The target was tellurite resistance protein TerB from Clostridiaceae.

Target sequence: MFINEFNKRESIIFINLVQALANADEVFAHSEQILIDDYIKELSLNNETIEKLTYESAIEELSSSTDRIKNILYFELLGLALADGSYDEKEIKLLDNIAYKLNIDNAKQQDFINYFKMTKNVNDFITMNPECKIKLLKETAMDLI

Starting minibinder sequence: RRRNKVVDRYIEILKRLGREGPGEEAAEAFEFIANILLLALKAGDPDMKDFADQFADDAELRDLFVARLPDKKPELDAQVERVRAQ

Predicted complex (target, then binder):
């Protein structure tokens, strides 16, 4: 939703953290690679070699990014983890560590969780124009980040 | 006590859509947000008590639902009453 605000290095870090989140649920499949390839395309990295980073290195490099970028990164990872409707305990622990390491304000963490939980409840409204849906969801989220 | 900013933002959006007047996009947007709130009420989210209290006290908001979603208003009223009785 907001990943277009990442610079190139932040985009590489994001891809590595998406991979870490995907591996935490103990199920790795080609569908996860398709998701990562879609992010790479959206971030305009599809013609580049994506450097592999450890979790610790990725988090350390974010220390120089703005609070807005850190909030966006946490927001997007949280949304990804919540999208399938189940909380894997390992994913929750990883996200909690990310929020702690990035100094994401506790009130902001709760705002983001509330956002995704309420938004998930509307999965059954398939008749709405998808562009209108995305626009409204993005408008609401812009006031939180 | 910390309020749920997402609920407050959705109420603001509903009122903005009401003030901007009717249109196909505005009607779709109103119904989408209204459904989010209705489902949260039905799910028993504790944060929805603040919404239920506000809905009961806010004539502008109630009038918008009468005008824009008359078919959903009865269920919404019932859910608001159920939540406020808790």
């Amino acid at each position: 939703m907001f990943i277009n605000e990442f610079n190139k290095r932040e985009s590489i870090i994001f891809i590595n953290l998406v991979q870490a989140l995907a591996n935490a649920d103990e199920v790795f499949a080609h569908s996860e690679q398709i998701l990562i390839d879609d992010y790479i395309k959206e971030l305009s990295l599809n013609n580049e070699t994506i450097e592999k980073l450890t979790y610790e290195s990725a988090i350390e490099e974010l220390s120089s990014s703005t609070d807005r970028i850190k909030n966006i990164l946490y927001f997007e990872l949280l949304g990804l983890a919540l999208a399938d409707g189940s909380y894997d305990e390992k994913e929750i622990k990883l996200l909690d560590n990310i929020a702690y390491k990035l100094n994401i304000d506790n009130a902001k963490q709760q705002d983001f969780i509330n956002y995704f939980k309420m938004t998930k409840n509307v999965n059954d409204f398939i008749t709405m124009n998808p562009e209108c849906k995305i626009k409204l969801l993005k408008e609401t989220a812009m006031d939180l980040i | 006590r910390r309020r749920n900013k997402v609920v407050d933002r959705y109420i603001e959006i509903l009122k903005r859509l009401g003030r901007e007047g009717p249109g196909e996009e505005a009607a779709e947007a109103f119904e989408f947000i209204a459904n989010i709130l209705l489902l949260a009420l039905k799910a028993g989210d504790p944060d929805m008590k603040d919404f239920a209290d506000q809905f009961a006290d806010d004539a502008e908001l109630r009038d918008l639902f009468v005008a824009r979603l008359p078919d959903k208003k009865p269920e919404l009223d019932a859910q608001v009453e159920r939540v406020r009785a808790q």

All structures and binding outcomes here were predicted by computer, and none was measured.

The first mutant combined the binder changes R2→H, V6→D and L37→N, and computed binding went down against the starting design, which served as the baseline. R2 had rested against target A107, V6 had sat among target N114, Y115, M118 and L144, and L37 had grazed M118. Burying a charge in the mostly nonpolar site of V6 was plausibly costly, but the mutant had no reliable pose and no single change could be blamed.

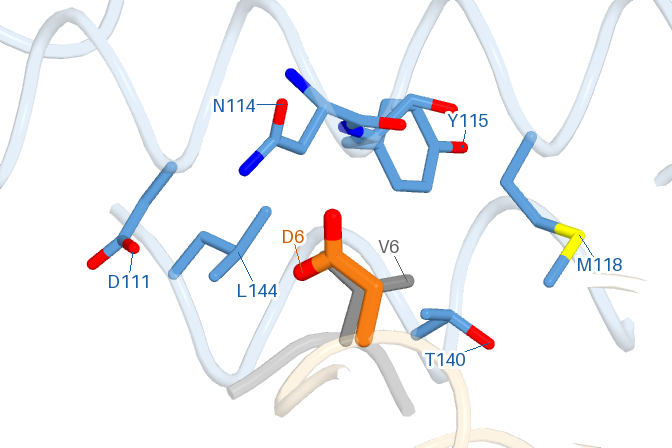
V6→D beside target N114, Y115, M118 and L144, with the old side chain in gray, the new one in orange and target residues in blue. The close-ups each come from a single predicted structure, whose polar contacts are dashed; the text follows the consensus of the predictions, so the two can differ.

N4→H was disfavored by the calculation. The asparagine, in the binder's opening loop, had lain against target N114. A larger ring may have fitted poorly there, although the mutant could not be placed with confidence.

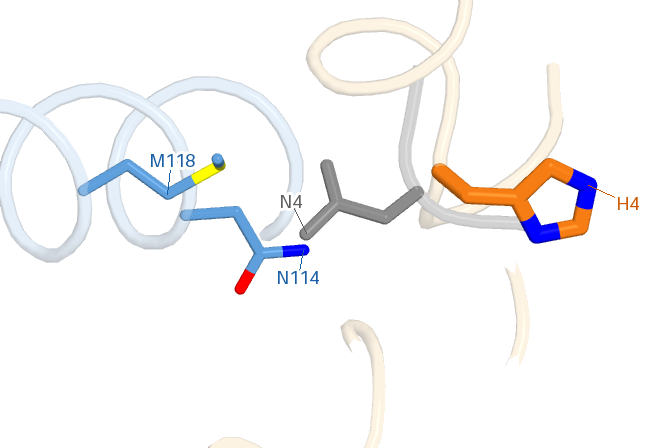
N4→H with target N114 and M118.

K5→Y was predicted to weaken binding. In the baseline, this helix 1 lysine formed a salt bridge with target D111. The new contacts were uncertain, but a neutral tyrosine could not have kept that charge pairing, which may explain the loss.

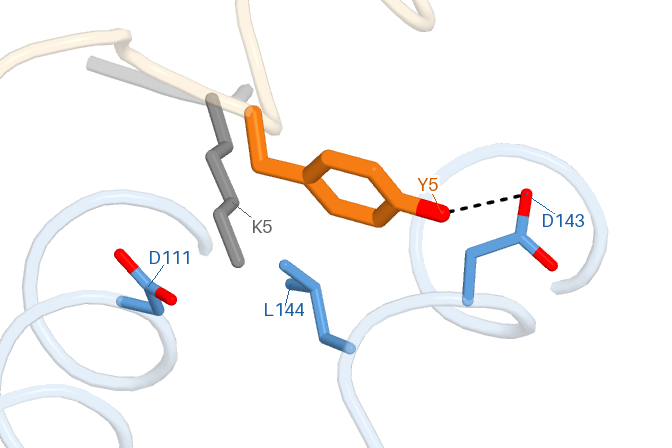
K5→Y near target D111, D143 and L144.

R9→H underperformed in silico. From helix 1, the arginine had made salt bridges with target E139 and D143 and leaned on T140. Histidine, being shorter and mostly uncharged, may have given up those bridges without offering useful packing in return. No dependable pose was available to check this.

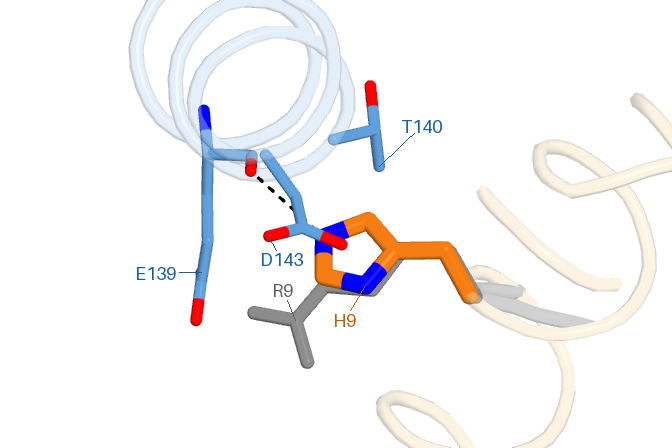
R9→H with target E139, T140 and D143.

With N4→D, Y10→F and A29→F together, computed binding fell. N4 had touched target N114, Y10 in helix 1 had lain against target M118 and T140, and A29 in helix 2 had just reached target M128 and L136. The mutant added a charge, removed a hydroxyl and replaced a methyl with a bulky aromatic group. Its pose was unresolved, and these effects could not be separated.

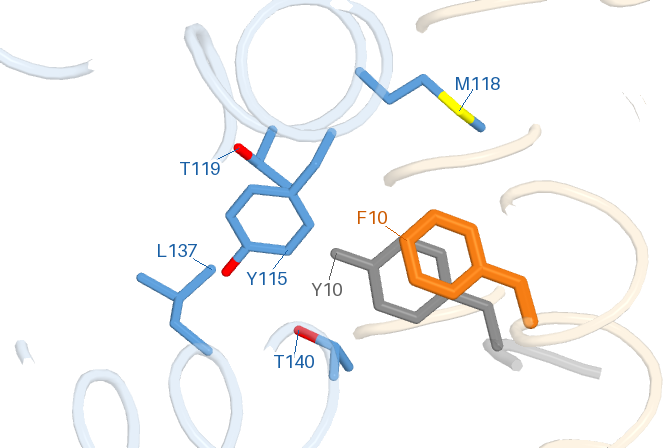
Y10→F among target Y115, M118, L137 and T140.

The V6→P mutant was expected to be a weaker binder. Proline lacks the backbone hydrogen bond donor and restricts local geometry, so it may have disturbed the start of helix 1 along with the valine's fit against target Y115, M118 and L144. The calculation did not settle on a bound arrangement.

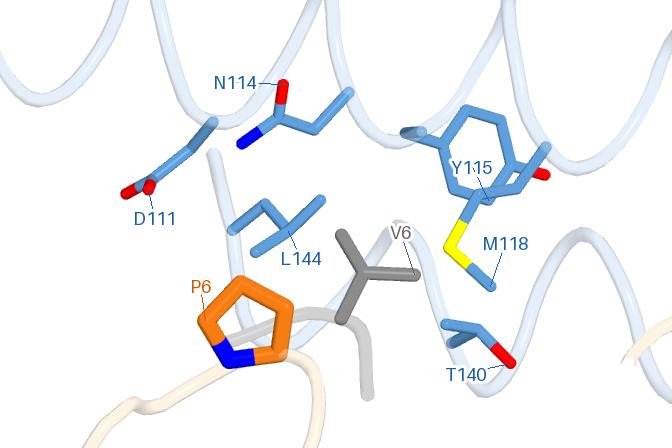
V6→P laid onto the baseline pose, near target N114, Y115, M118 and L144.

V6→I also lowered computed binding, and left the placement of the binder uncertain. Isoleucine kept the branched, nonpolar character of valine and added just one carbon. The result suggested that the site between target N114, Y115, M118 and L144 selected for size and shape as well as hydrophobicity.

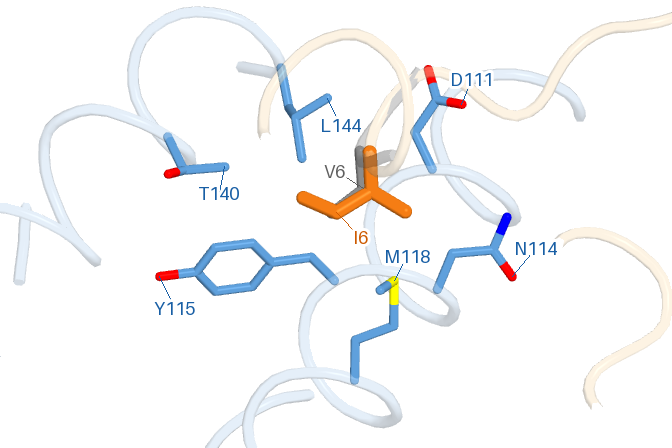
V6→I overlaid on the baseline pose, with target N114, Y115, M118 and L144.

The calculation disfavored E28→I. This helix 2 glutamate had only brushed target M128 and N129, and the isoleucine could not be reliably located. Such light contacts did not explain the result, though a polar residue may have better suited the edge of the interface.

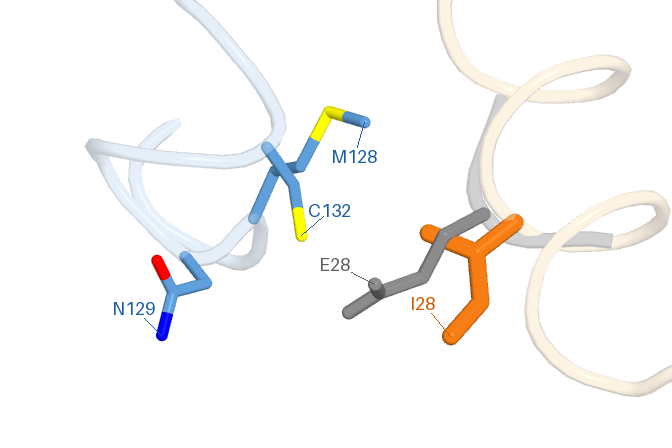
E28→I beside target M128, N129 and C132.

The mutant carrying R16→T, F32→E and L39→Y underperformed the baseline in silico. R16 in helix 1 had formed a salt bridge with target E139. In helix 2, F32 had nestled among target V122, M128, K133, L136 and L137, while L39 had met target V122 and F125. A carboxylate in the largely hydrophobic F32 site was a likely liability, but the changes were not tested separately and gave no trustworthy pose.

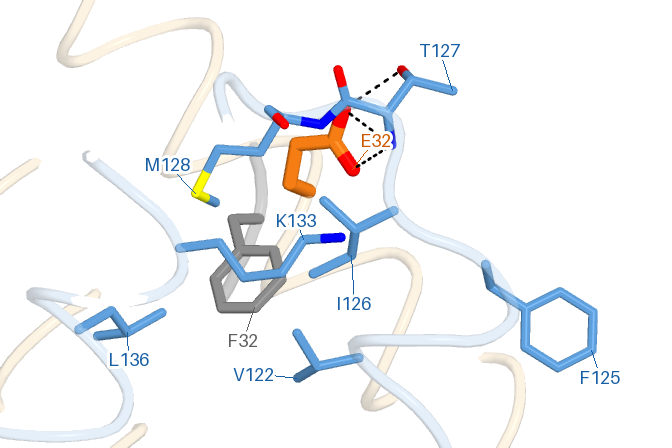
F32→E among target V122, F125, M128, K133 and L136.

Computed binding went down with K5→A. Alanine suits a helix and is unlikely to clash, yet no clear binding mode emerged. Since both a small and a large neutral residue had been disfavored here, loss of the salt bridge to target D111 was the simplest shared explanation.

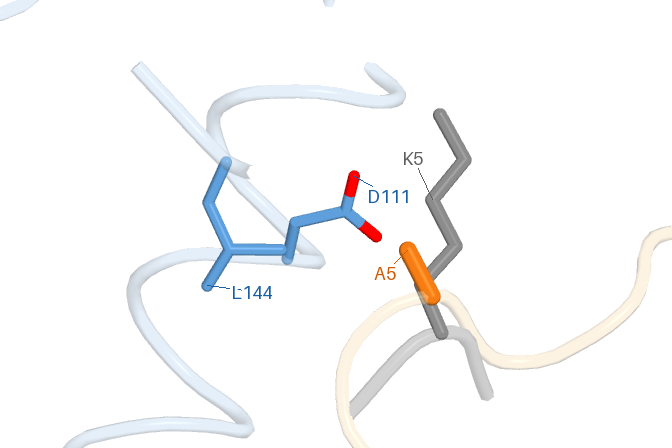
K5→A with target D111 and L144.

R9→L left computed binding about the same and was not kept. The salt bridges to target E139 and D143 disappeared, and leucine instead lay against target T140, D143 and L144. Binder E25 also lost contact with target C132. Nonpolar packing may have compensated for the missing charge in a way that histidine had not.

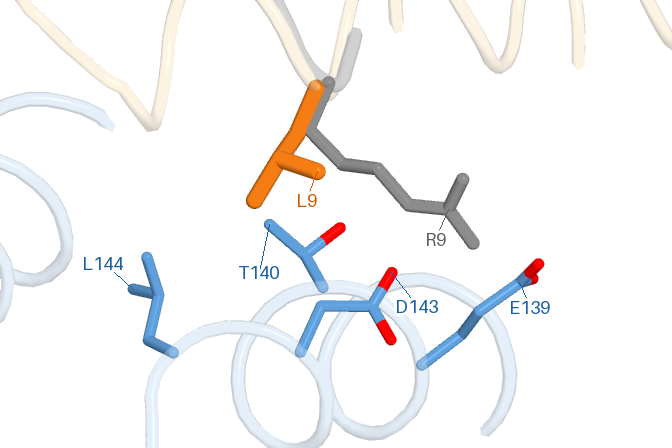
R9→L near target E139, T140, D143 and L144.

On its own, N4→D was predicted to weaken binding. Aspartate is nearly the same size as the asparagine that had touched target N114, so the added charge or the lost amide donor was a likelier cause than bulk. The pose was uncertain, but together with N4→H the result suggested a preference for a small neutral amide.

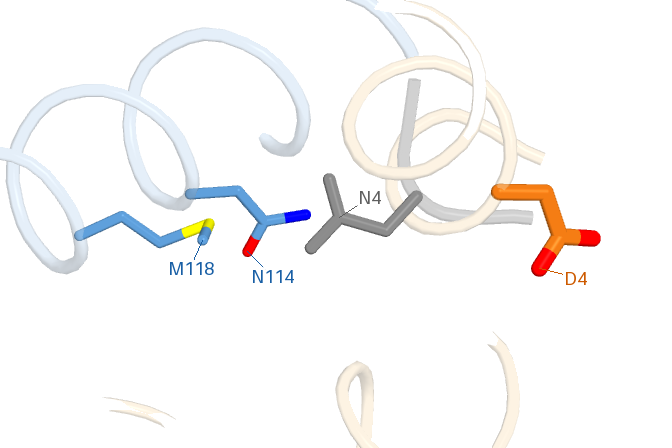
N4→D laid onto the baseline pose, beside target N114 and M118.

Y10→M, E25→Y and A29→V together performed about as well as the baseline in silico and were not carried forward. M10 kept the contact with target T140 but not M118, Y25 reached target K135 as well as C132, and V29 settled against target L136. Binder I13, E28 and A40 gained contacts with target E139, M128 and M118, respectively, while V6 lost target L144 and F32 lost target L137. The gains and losses apparently balanced.

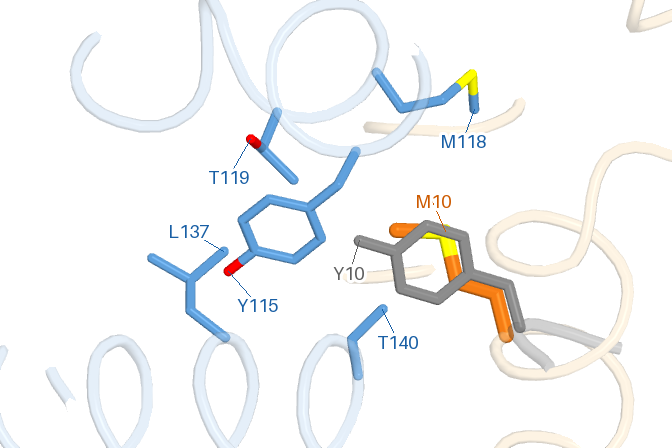
Y10→M with target Y115, M118, L137 and T140.

L37→A was expected to give a weaker binder. The helix 2 leucine had only skimmed target M118, too little to account for the result, and the mutant's contacts could not be determined. Leucine may instead have helped support the binder's own fold.

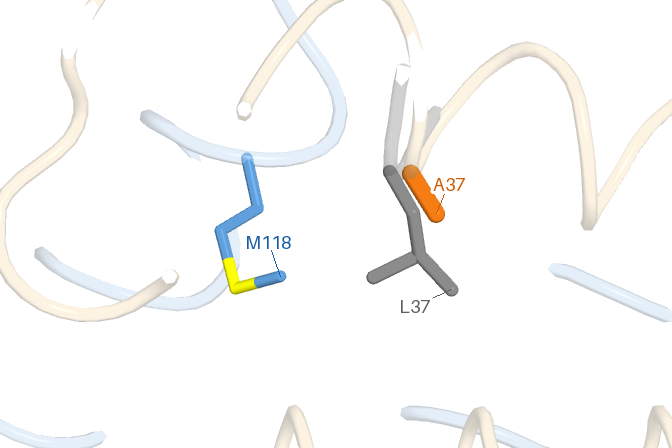
L37→A next to target M118.

With Y10→L, computed binding went up, and this mutant became the baseline. Leucine stayed against target T140 and gave up the tyrosine's contact with target M118. Along helix 1, R9 gained a hydrogen bond to the backbone of target E139 while losing its packing against D143, and I13 came to rest on target E139 and T140. A compact aliphatic side chain may have let the helix sit closer to this stretch of the target. Methionine had shown some of the same shifts, but alongside other changes.

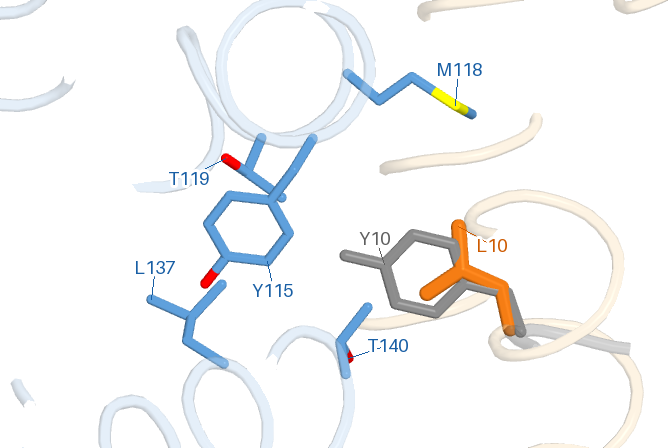
Y10→L among target Y115, M118, L137 and T140.

N35→M, L37→W and M48→L, made together on the new baseline, were strongly disfavored by the calculation. N35 in helix 2 had contacted target F125, whereas L37 and helix 3 residue M48 had been at the fringe of target M118. Tryptophan might have disrupted packing that depended on L37, in keeping with the alanine result, but with three changes and no credible pose the cause remained open.

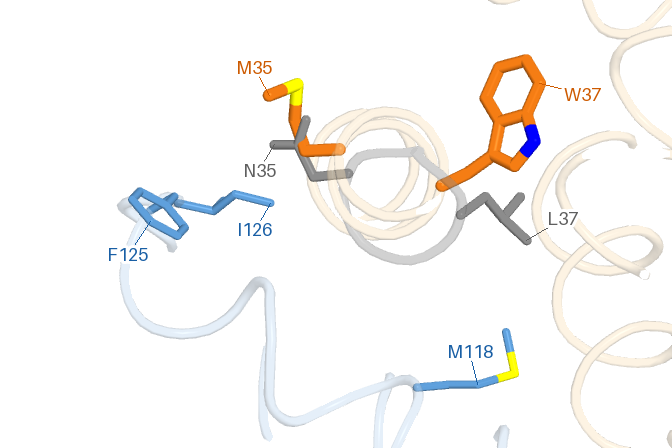
N35→M and L37→W with target M118, F125 and I126.

K42→D was predicted to strengthen binding and joined Y10→L in the baseline. Neither residue at this helix 2 position touched the target consistently, so contacts did not explain the gain. Reversing the charge may have altered longer-range electrostatics or interactions within the binder.

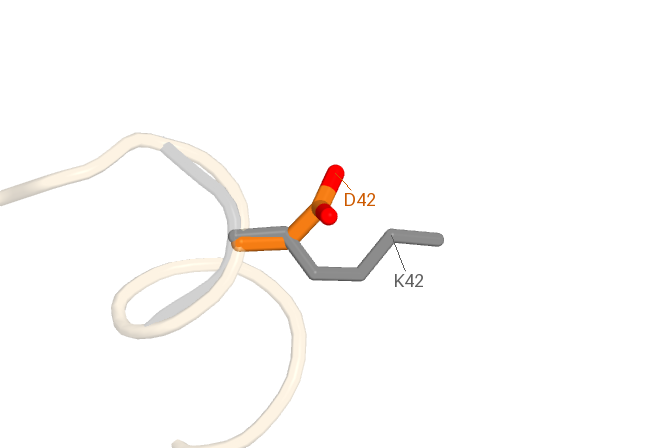
K42→D, with no target residue close enough to be drawn.

The combination A26→P, F55→Y and P74→A outperformed the baseline in silico, and all three changes were kept. In the loop before helix 2, A26 had made no lasting target contact, whereas P26 lay against target M128 and C132. Binder E28 and E31 both gained contact with target I126. Meanwhile, A29 lost target L136, and E25 left target C132 and came near the like-charged E139. Positions 55 in helix 3 and 74 in helix 5 had no consistent target contact before or after. Proline may have stiffened the loop and supplied a nonpolar surface, but its effect was not isolated.

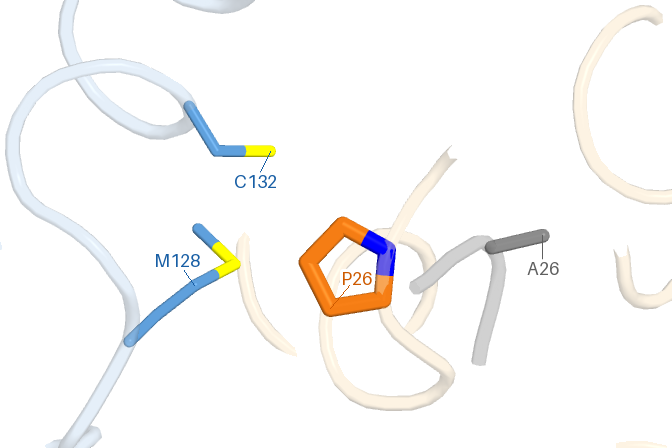
A26→P beside target M128 and C132, with the old binder laid onto the new pose.

D47→L sent computed binding sharply down. The helix 3 aspartate had barely reached target N114, while leucine pressed against both N114 and M118. Binder A29 regained target L136, and E25 was no longer close to target E139, but R2 and N4 lost their contacts with target A107 and N114. Leucine may have displaced the opening loop, at a cost that its own packing did not repay.

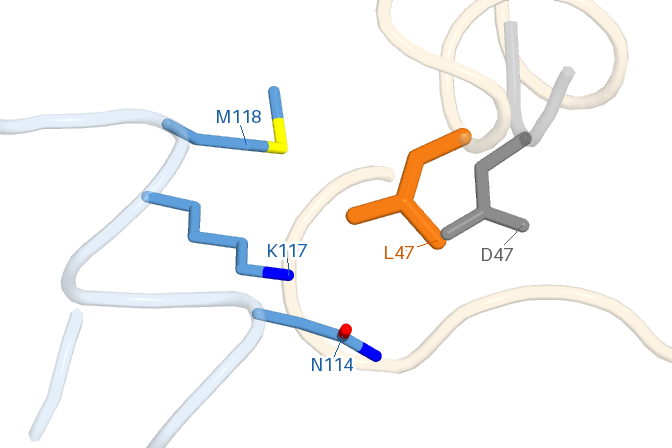
D47→L near target N114, K117 and M118.

The best design overall carried Y10→L, A26→P, K42→D, F55→Y and P74→A. It had a confidently modelled interface and was expected to be a far stronger binder than the starting design.

Final sequence: RRRNKVVDRLIEILKRLGREGPGEEPAEAFEFIANILLLALDAGDPDMKDFADQYADDAELRDLFVARLPDKKAELDAQVERVRAQ

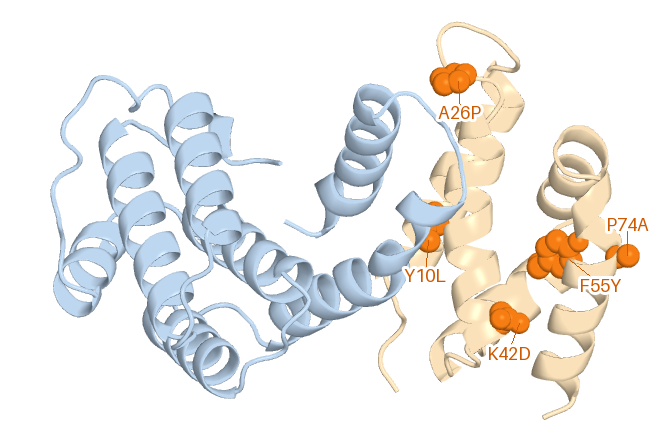
The final complex, with the target in pale blue, the binder in pale orange and side chains that differ from the start as orange spheres.

Taken together, the predictions favored a closely fitted nonpolar face on binder helices 1 and 2. In helix 1, this meant valine at 6 against target N114, Y115 and M118, leucine rather than tyrosine at 10 against target T140, and V7 and I13 alongside. In helix 2, aromatic F32 occupied the patch formed by target V122, M128, K133, L136 and L137, and aliphatic I33, I36 and L39 extended the face, although none of these four was changed alone.

Around that face, the favored design had asparagine at 4 against target N114 and basic residues opposite the target's acids. Binder R16 paired with target E139 and R9 with target D143, though leucine had been tolerated at 9. Target D111 was met by K5 at the start and by R2 at the end. The calculation also favored aspartate at 42 and, as part of a combined change, proline at 26 against target M128 and C132.

The predictions argued against replacing N4 or V6 even with close relatives, removing the charge at 5, placing histidine at 9, shrinking L37, or swapping the peripheral acids at 28 and 47 for hydrophobic residues. Acids at the nonpolar positions 6 and 32 also looked best avoided, though that evidence came only from combined changes.